# Designing a minibinder against HypA

The starting design is an 89-residue minibinder that lays a four-stranded sheet across helices of its target, the hydrogenase maturation factor HypA from unclassified Ignavibacteria.

Starting design: SPEQLALVVVNIEGARVVILLFKPGGEYYLFIVIKRKGSFEFKTFEFELDANKYTSKDVIRKGIKYLEENEDSEIAKRIIEILKELLKQ

Target: MHELSLAQEIISITEQYYSSDNNERVKSIKVKIGKLQNVLPDSLEFCFNALIQNSKMENAKMMIEHVPIKLECKNCGNISEQDGYLFACPKCGCSAITVISGNELTVSEIEFENVSNNKEVLN

Folding the sequences together gives this model.
């Protein structure tokens, strides 16, 4: 299942940014996902939430930023945003186009929080 | 939204094991995801069956059969026991 593999990849990327501090937890993860990835957001969140239980990412919130499909026309240079997968220039009708965005899978932001031991004994 | 049917999260011999049974659409899925302490990599087993022809317990039975035939680790034996417990529910 594509969404399970993506969730595993997001977790693996995030773990590469852990410090040696064992009191550190992940509060949120921002992910940029291109429309050409064909991700069902609810399925991705479902897989992610299942995989992070009882881990350092427990209760982390995944925030998905969708990246639109953008095309550059080789004939006229027009840059257009596409809703569907019809790849023709809307300005000149040319089919010679370059896909310039829409394939992203990027962890763009990780917010950490420290789980302090200051609740145990103060004073 | 995917329909969650079972979720089991356990630690077995220093590995974190997630067993997820769910139905995202027209198929039942059983995922078994194993992550050893200190590793960035997952070992994953995925089983699927057409929900129009099979039950959720059938995909559990498929998982048990595969693990019994292809895996000989102690973690796999413990996972099989958990899957058999799920069949009783």
């Amino acid at each position: 299942m594509h969404e399970l593999s993506l969730a595993q990849e997001i977790i693996s990327i995030t773990e590469q940014y852990y410090s040696s501090d064992n009191n550190e937890r992940v509060k949120s993860i921002k992910v940029k996902i291109g429309k050409l990835q064909n991700v069902l957001p609810d399925s991705l969140e479902f897989c992610f939430n299942a995989l992070i239980q009882n881990s350092k990412m427990e209760n982390a919130k995944m925030m998905i930023e969708h990246v639109p499909i953008k095309l550059e026309c080789k004939n006229c240079g027009n840059i257009s945003e596409q809703d569907g997968y019809l790849f023709a220039c809307p300005k000149c009708g040319c089919s010679a186009i370059t896909v310039i965005s829409g394939n992203e899978l990027t962890v763009s932001e990780i917010e950490f929080e420290n789980v302090s031991n200051n609740k145990e004994v103060l004073n | 939204s995917p329909e969650q049917l079972a979720l089991v999260v356990v630690n077995i011999e220093g590995a974190r094991v997630v067993i997820l049974l769910f139905k995202p659409g027209g198929e039942y899925y059983l995922f078994i995801v194993i992550k050893r302490k200190g590793s960035f990599e997952f070992k994953t087993f995925e089983f699927e069956l057409d929900a129009n022809k099979y039950t959720s317990k059938d995909v559990i039975r498929k998982g048990i059969k595969y693990l019994e035939e292809n895996e000989d680790s102690e973690i796999a034996k413990r996972i099989i026991e958990i899957l058999k417990e799920l069949l009783k529910q």

All structures and binding effects described here are computed, and none has been measured.

The middle of the interface is hydrophobic. Binder L20 rests on target F46 and A50, F22 on M1 and F46, F31 on M1 and L4, and V33 on L51. Along the target's first helix, binder F42 lies against Q8 and I11, T44 hydrogen-bonds to Q8, and K35 pairs with E15. Each round alters the best design so far, called the parent.

## Round 1: A51V

What does a larger, branched side chain do in a binder loop?

Result: A51V is predicted to be neutral. Neither alanine nor valine keeps contact with HypA, so the added methyl groups have no target surface to cover. The starting design remains the parent.

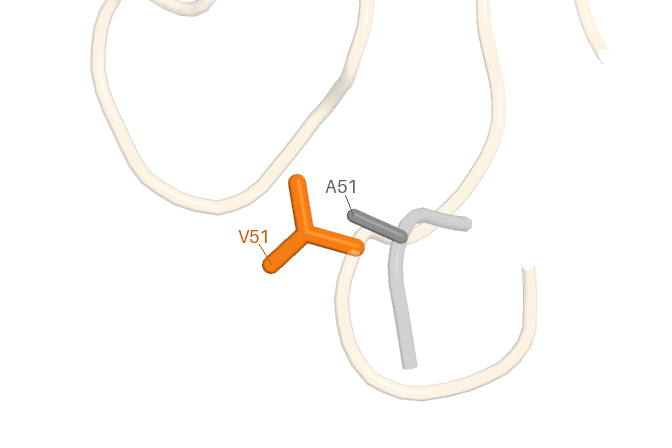
A51V, with the old side chain gray and the new one orange; target residues, blue in the close-ups, are too distant to appear here. Here and below, any dashes link polar atoms that lie close in one sampled model; the discussion ignores those that don't recur across predictions.

## Round 2: K62E

Does reversing a charge on the binder's helix matter?

Result: K62E leaves predicted affinity about the same. Neither side chain engages the target. Elsewhere, binder F40 picks up target Q16 without evident benefit, and the change is set aside.

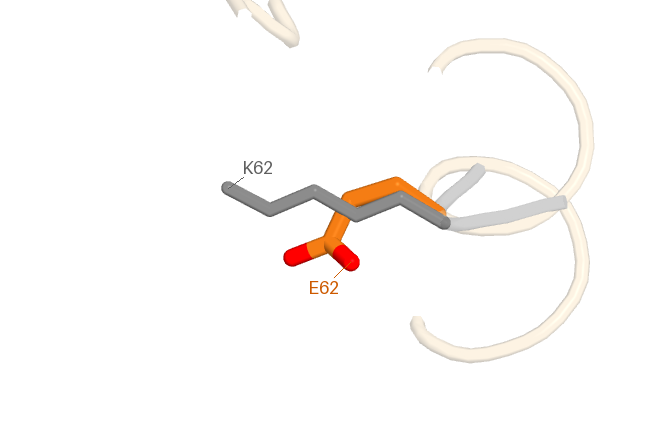
K62E, with no target residue near enough to draw.

## Round 3: R16P/F40M

What follows from proline in strand 2 and methionine in a loop?

Result: R16P/F40M is predicted to be deleterious. In the parent, R16 hydrogen-bonds to the backbone of target L51 and Q53, while F40 lies on target E15 and bonds to S12 through its own backbone. The variant cannot be placed reliably and is dropped. Proline cannot donate arginine's hydrogen bonds and tends to disrupt strands, though either change could be responsible.

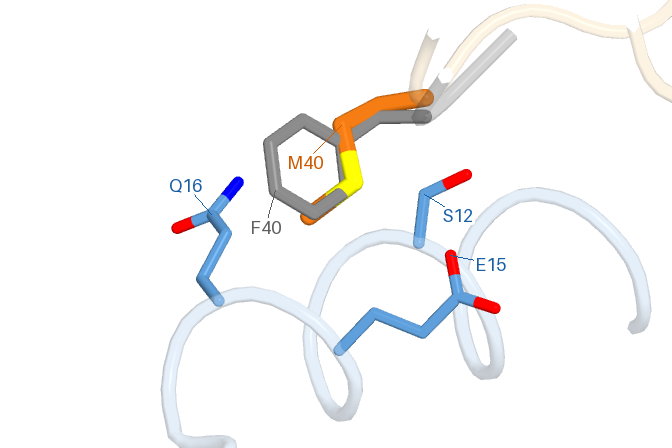
F40M beside target S12, E15 and Q16.

## Round 4: Q4L

How does leucine compare with glutamine in strand 1?

Result: Q4L is computed to be neutral. Both residues lean on target F46, which suggests that glutamine's methylene groups already supply enough nonpolar surface for that ring. The parent stays.

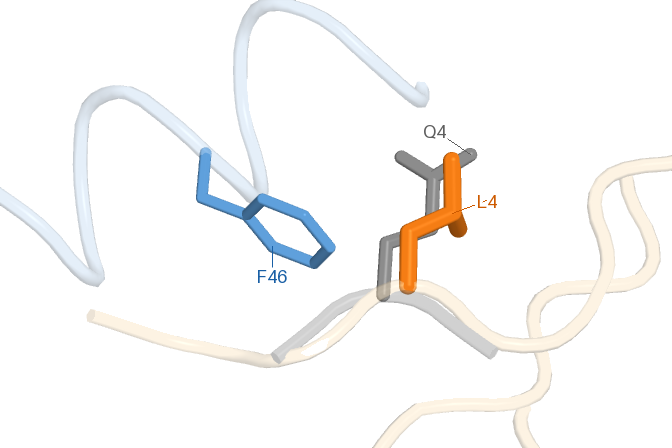
Q4L next to target F46.

## Round 5: K35N

What happens when a short amide replaces lysine in strand 3?

Result: Predicted affinity decreases with K35N. The lysine forms a salt bridge with target E15, and the variant has no dependable binding pose. Asparagine lacks both the charge and the reach, the likely reason for the loss. K35 is retained.

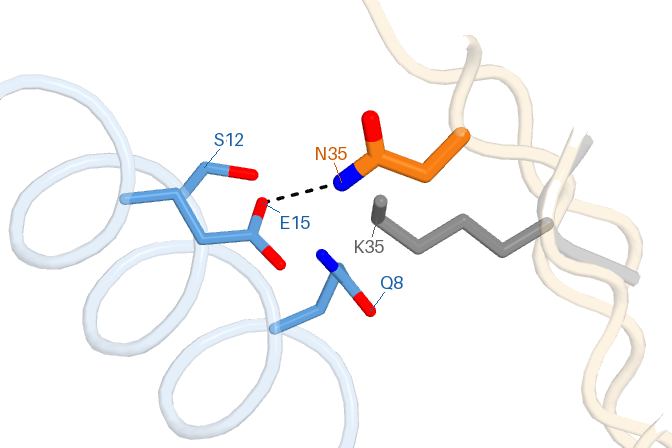
K35N with target Q8, S12 and E15.

## Round 6: F40R

What if a loop trades an aromatic ring for a positive charge?

Result: F40R is predicted to be neutral and is not adopted. The backbone hydrogen bond to target S12 survives, while side-chain contact shifts from target E15 to Q16. Binder V9 also meets target Q53. A bond made by the backbone may explain why such different side chains can serve here.

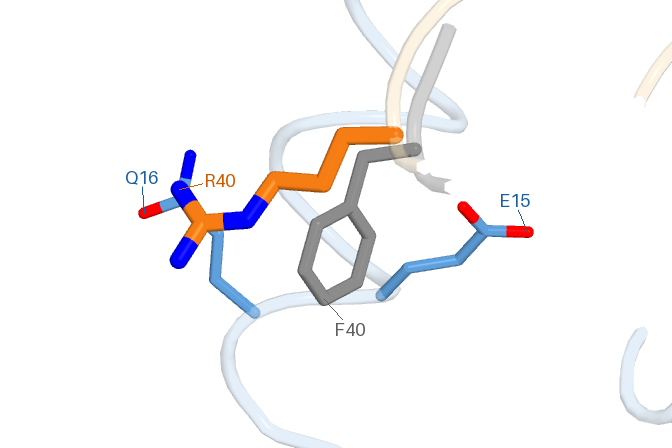
F40R near target E15 and Q16.

## Round 7: S1T/L20F/F40E

How do a terminal threonine, a ring on strand 2 and an acidic loop residue combine?

Result: S1T/L20F/F40E is computed to be unfavorable, so the parent stands. Binder S1 only grazes target D42, whereas L20 and F40 sit squarely in the interface. The variant's placement is uncertain. Phenylalanine might crowd target F46 and A50, and glutamate might repel target E15, but these effects cannot be separated.

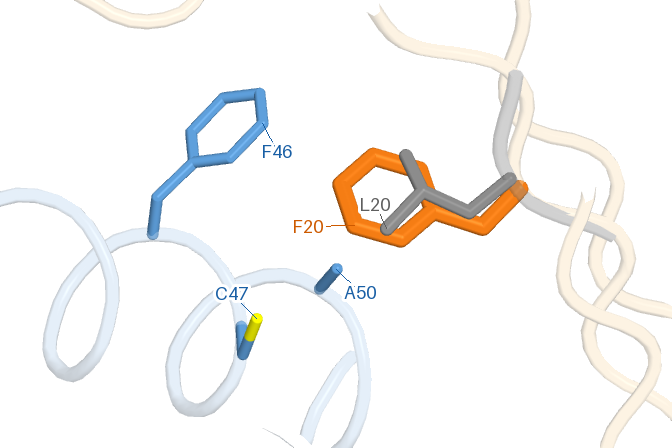
L20F with target F46, C47 and A50.

## Round 8: P2I/F22Y/F42Y

What comes of replacing a proline and adding hydroxyls to two rings?

Result: With P2I/F22Y/F42Y, predicted affinity decreases. In the parent, P2 touches target D42 and F46, F22 covers M1 and F46, and F42 meets Q8 and I11. No trustworthy pose emerges for the variant, which is discarded. Burying hydroxyls without partners could be costly, as could losing proline's rigidity.

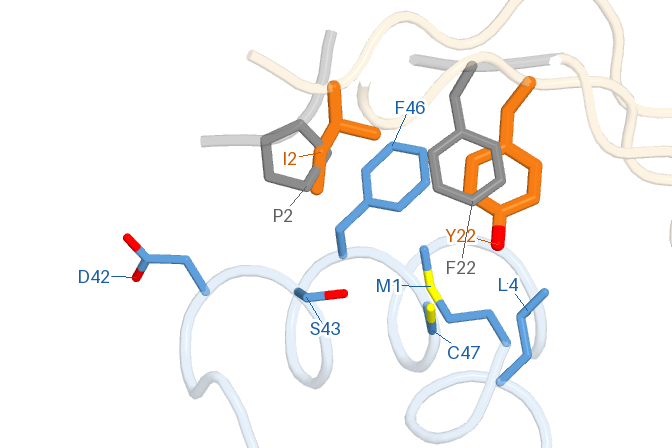
F22Y and P2I among target M1, L4, D42, S43, F46 and C47.

## Round 9: L20R/F42Y

And if that tyrosine at 42 comes with an arginine in strand 2?

Result: L20R/F42Y is predicted to be strongly deleterious and is rejected. Its contacts cannot be assigned with confidence. Leucine suits the nonpolar surface of target F46 and A50, where arginine would probably bury an unpaired charge. F42Y may also contribute.

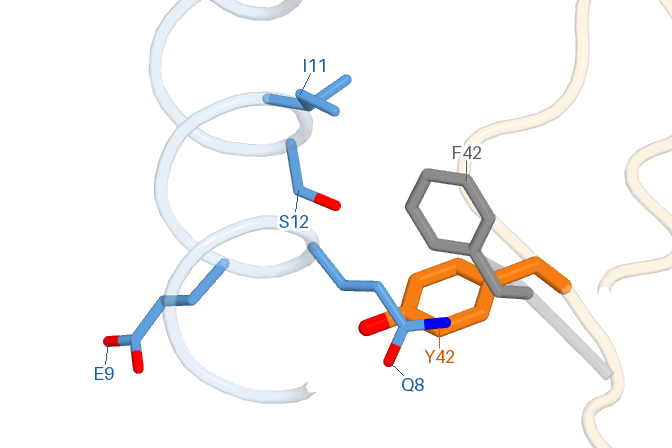
F42Y, overlaid on the parent's pose, with target Q8, E9, I11 and S12.

## Round 10: K43E/A51V

What does a charge reversal on strand 4 do alongside the valine from round 1?

Result: Predicted affinity increases greatly, and K43E/A51V becomes the parent. Neither position holds a contact with HypA before or after. Elsewhere, binder V9 gains target Q53, R16 gains N54 and F40 gains Q16.

Since A51V alone is neutral, K43E appears to matter, by itself or together with valine. It might suit the target's net negative charge or settle the binder's sheet, but the contacts do not establish a cause.

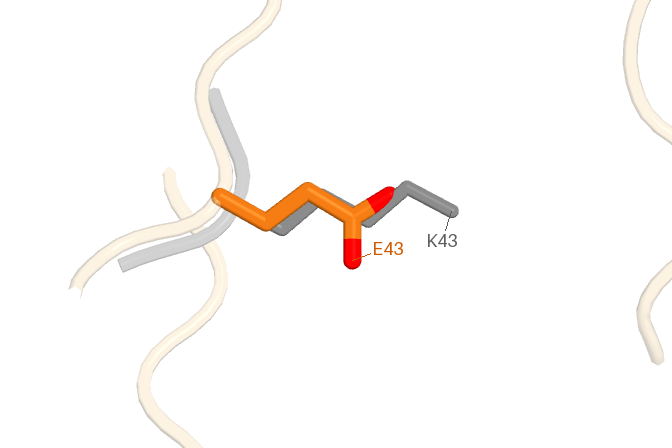
K43E, with no target residue within drawing distance.

## Round 11: R16Y

How does tyrosine compare with arginine in strand 2?

Result: R16Y is computed to be highly unfavorable. Tyrosine still hydrogen-bonds to the backbone of target L51 and Q53, its packing moves from N54 to Q53, and binder V18 gains target L51. These modest shifts do not explain so large a loss. Perhaps arginine's charged group suits the backbone carbonyls at this helix end better than a hydroxyl does. R16 stays.

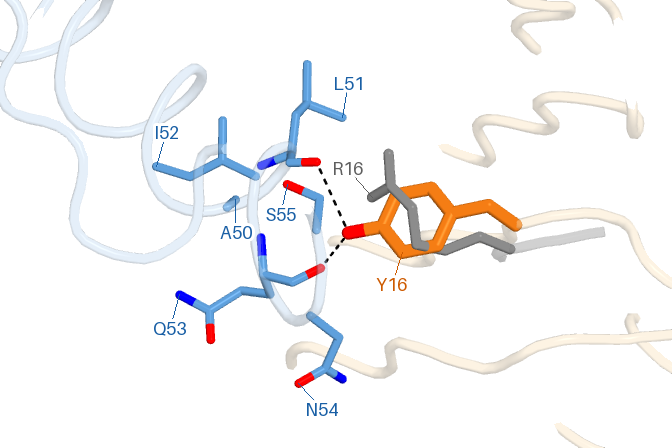
R16Y beside target A50 through S55.

## Round 12: Y29S/F31D/E46A

What do three smaller side chains on strands 3 and 4 bring?

Result: Predicted affinity decreases sharply with Y29S/F31D/E46A, and the parent is kept. Binder Y29 and E46 both touch target M1, with E46 also bonding to its backbone; serine and alanine lose these contacts. D31 still reaches target L4 but leaves M1, putting a charge against a hydrophobic side chain.

Farther off, binder V9 and R16 lose packing at the target's Q53–N54 loop, though L7 gains Q53. Uncovering M1 plausibly matters, but no single change can be blamed.

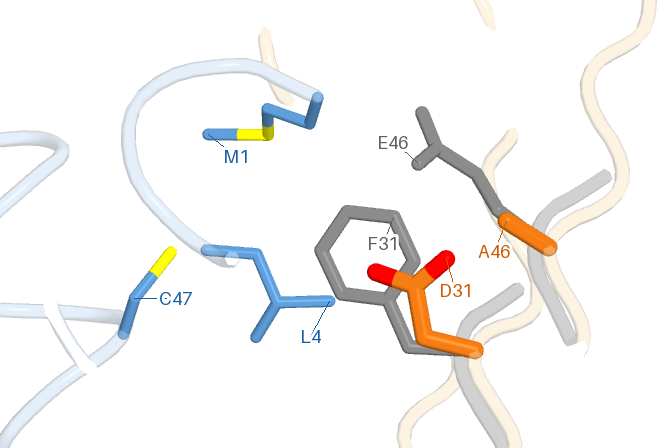
F31D and E46A with target M1, L4 and C47.

## Round 13: L20R

What does arginine at position 20 do without F42Y?

Result: L20R alone is predicted to be strongly deleterious. Leucine's fit against target F46 and A50 gives way to a complex with no reliable arrangement. This supports the inference from round 9 that the patch tolerates a long, charged side chain poorly. Leucine remains.

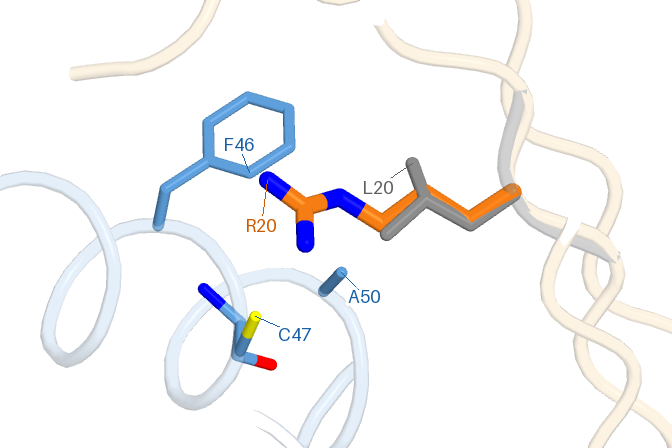
L20R, superimposed on the parent's pose, with target F46, C47 and A50.

## Round 14: Q4E/L49Y/K62E

How does the design respond to two more glutamates and a tyrosine on strand 4?

Result: Q4E/L49Y/K62E is computed to be favorable and is carried forward. E4 leans on target F46 as glutamine does, and binder positions 49 and 62 stay out of steady contact, so the contacts leave the gain unexplained. The binder again becomes more negative, but K62E alone is neutral in round 2, which cautions against a simple charge rule.

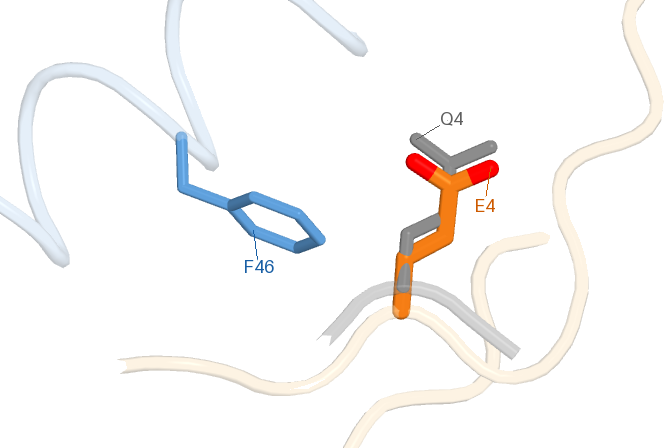
Q4E next to target F46.

## Round 15: V59I

Does an extra carbon in the binder's helix register?

Result: V59I is predicted to be neutral. Neither of these similar, branched residues has a lasting contact with HypA, and the parent is unchanged.

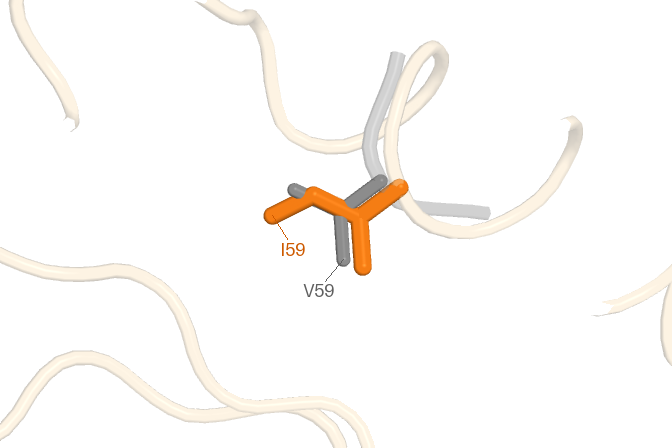
V59I, with no target residue close enough to show.

## Round 16: L20I/F40Y/F42N

What if leucine becomes its isomer while two loop phenylalanines turn more polar?

Result: L20I/F40Y/F42N is predicted to be deleterious and is not kept. I20 preserves contact with target F46 and A50. Y40, however, loses its hold on target S12, E15 and Q16, and N42 exchanges packing on Q8 and I11 for a hydrogen bond to Q8. Binder V9 and R16 also shed contacts. Reduced coverage of the target's first helix is a plausible cause, although no change is isolated.

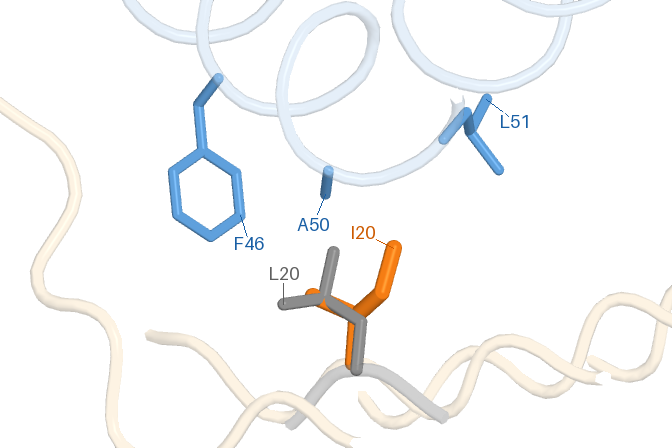
L20I with target F46, A50 and L51.

## Round 17: V9N/F22V

What is the balance of an amide on strand 1 and a smaller hydrophobe on strand 2?

Result: The computed effect of V9N/F22V is unfavorable. Where valine simply rests on target Q53 and N54, N9 hydrogen-bonds to the backbone of A50 and Q53 and, through its own backbone, to N54. Meanwhile V22 keeps target F46 but loses M1, and binder R16 loses N54. The new bonds may not repay the lost packing, since polar groups must give up water to form them. The parent stands.

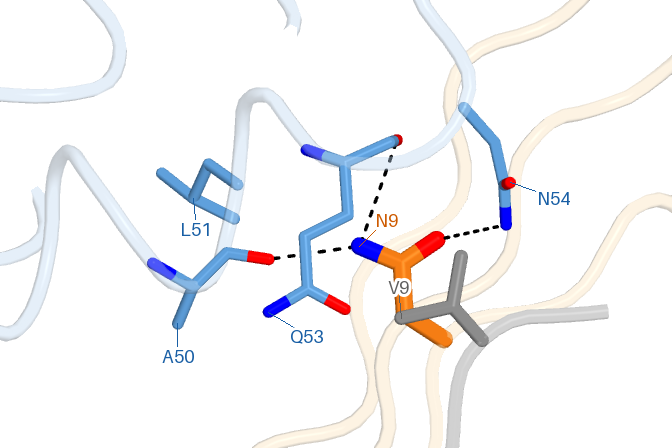
V9N beside target A50, L51, Q53 and N54.

## Round 18: P24L

What happens when a proline in strand 2 becomes leucine?

Result: P24L is predicted to be beneficial and joins the parent. Both residues merely brush target M1 and S43. Binder E46 gains target L4, while Y29 loses M1. With so little direct contact, the gain may come from freeing the strand of proline's backbone constraint, an idea the contacts cannot confirm.

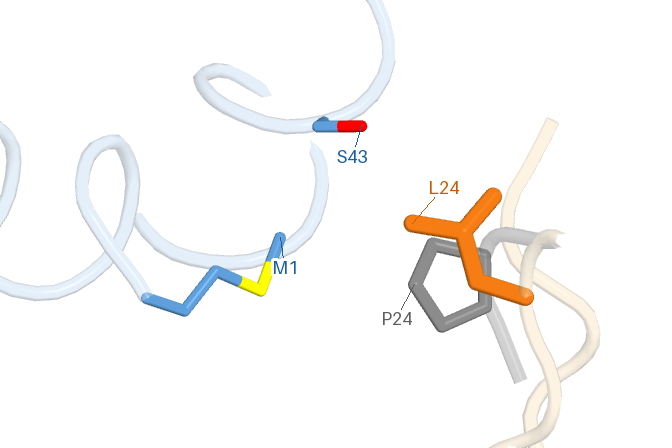
P24L near target M1 and S43.

## Round 19: L7Y

What does a ring with a hydroxyl do on strand 1?

Result: Predicted affinity is essentially unchanged by L7Y, which is left out. Leucine only skims target A50 and Q53, whereas tyrosine lies against both and hydrogen-bonds to the A50 backbone. However, binder P2 loses target D42, V9 loses Q53 and L20 loses A50, so gains and losses may cancel.

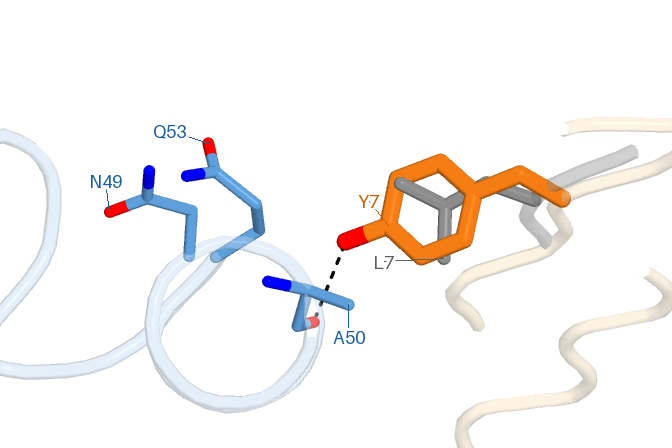
L7Y with target N49, A50 and Q53.

## The final design and what HypA asks of a binder

The best design is the parent from round 18, carrying Q4E/P24L/K43E/L49Y/A51V/K62E. Its interface is modelled with confidence, and its predicted binding is far better than that of the start.

Final design: SPEELALVVVNIEGARVVILLFKLGGEYYLFIVIKRKGSFEFETFEFEYDVNKYTSKDVIREGIKYLEENEDSEIAKRIIEILKELLKQ

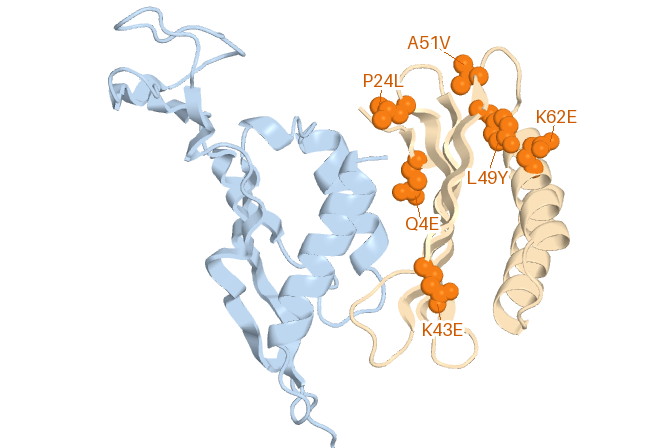
The final complex, with HypA pale blue, the binder pale orange and the side chains that differ from the start as orange spheres.

The predictions favor a hydrophobic center on the binder: leucine at 20 against target F46 and A50, phenylalanines at 22 and 31 around target M1, and valines at 18 and 33 on target L51. At the edges they favor arginine at 16 for the backbone of target L51 and Q53, lysine at 35 for target E15, and phenylalanine at 42 over target Q8 and I11. Binder T44 and E46 supply further hydrogen bonds, and position 40 accepts phenylalanine or arginine, both of which keep the backbone bond to target S12. Single changes support R16, L20 and K35, while the case for the rings at 22, 31 and 42 rests on combined changes.

The predictions disfavor putting charge into the hydrophobic center, shrinking its rings, removing the positive charges at 16 and 35, or trading packing for hydrogen bonds. They favor keeping that interface intact while adjusting positions at its rim and outside it.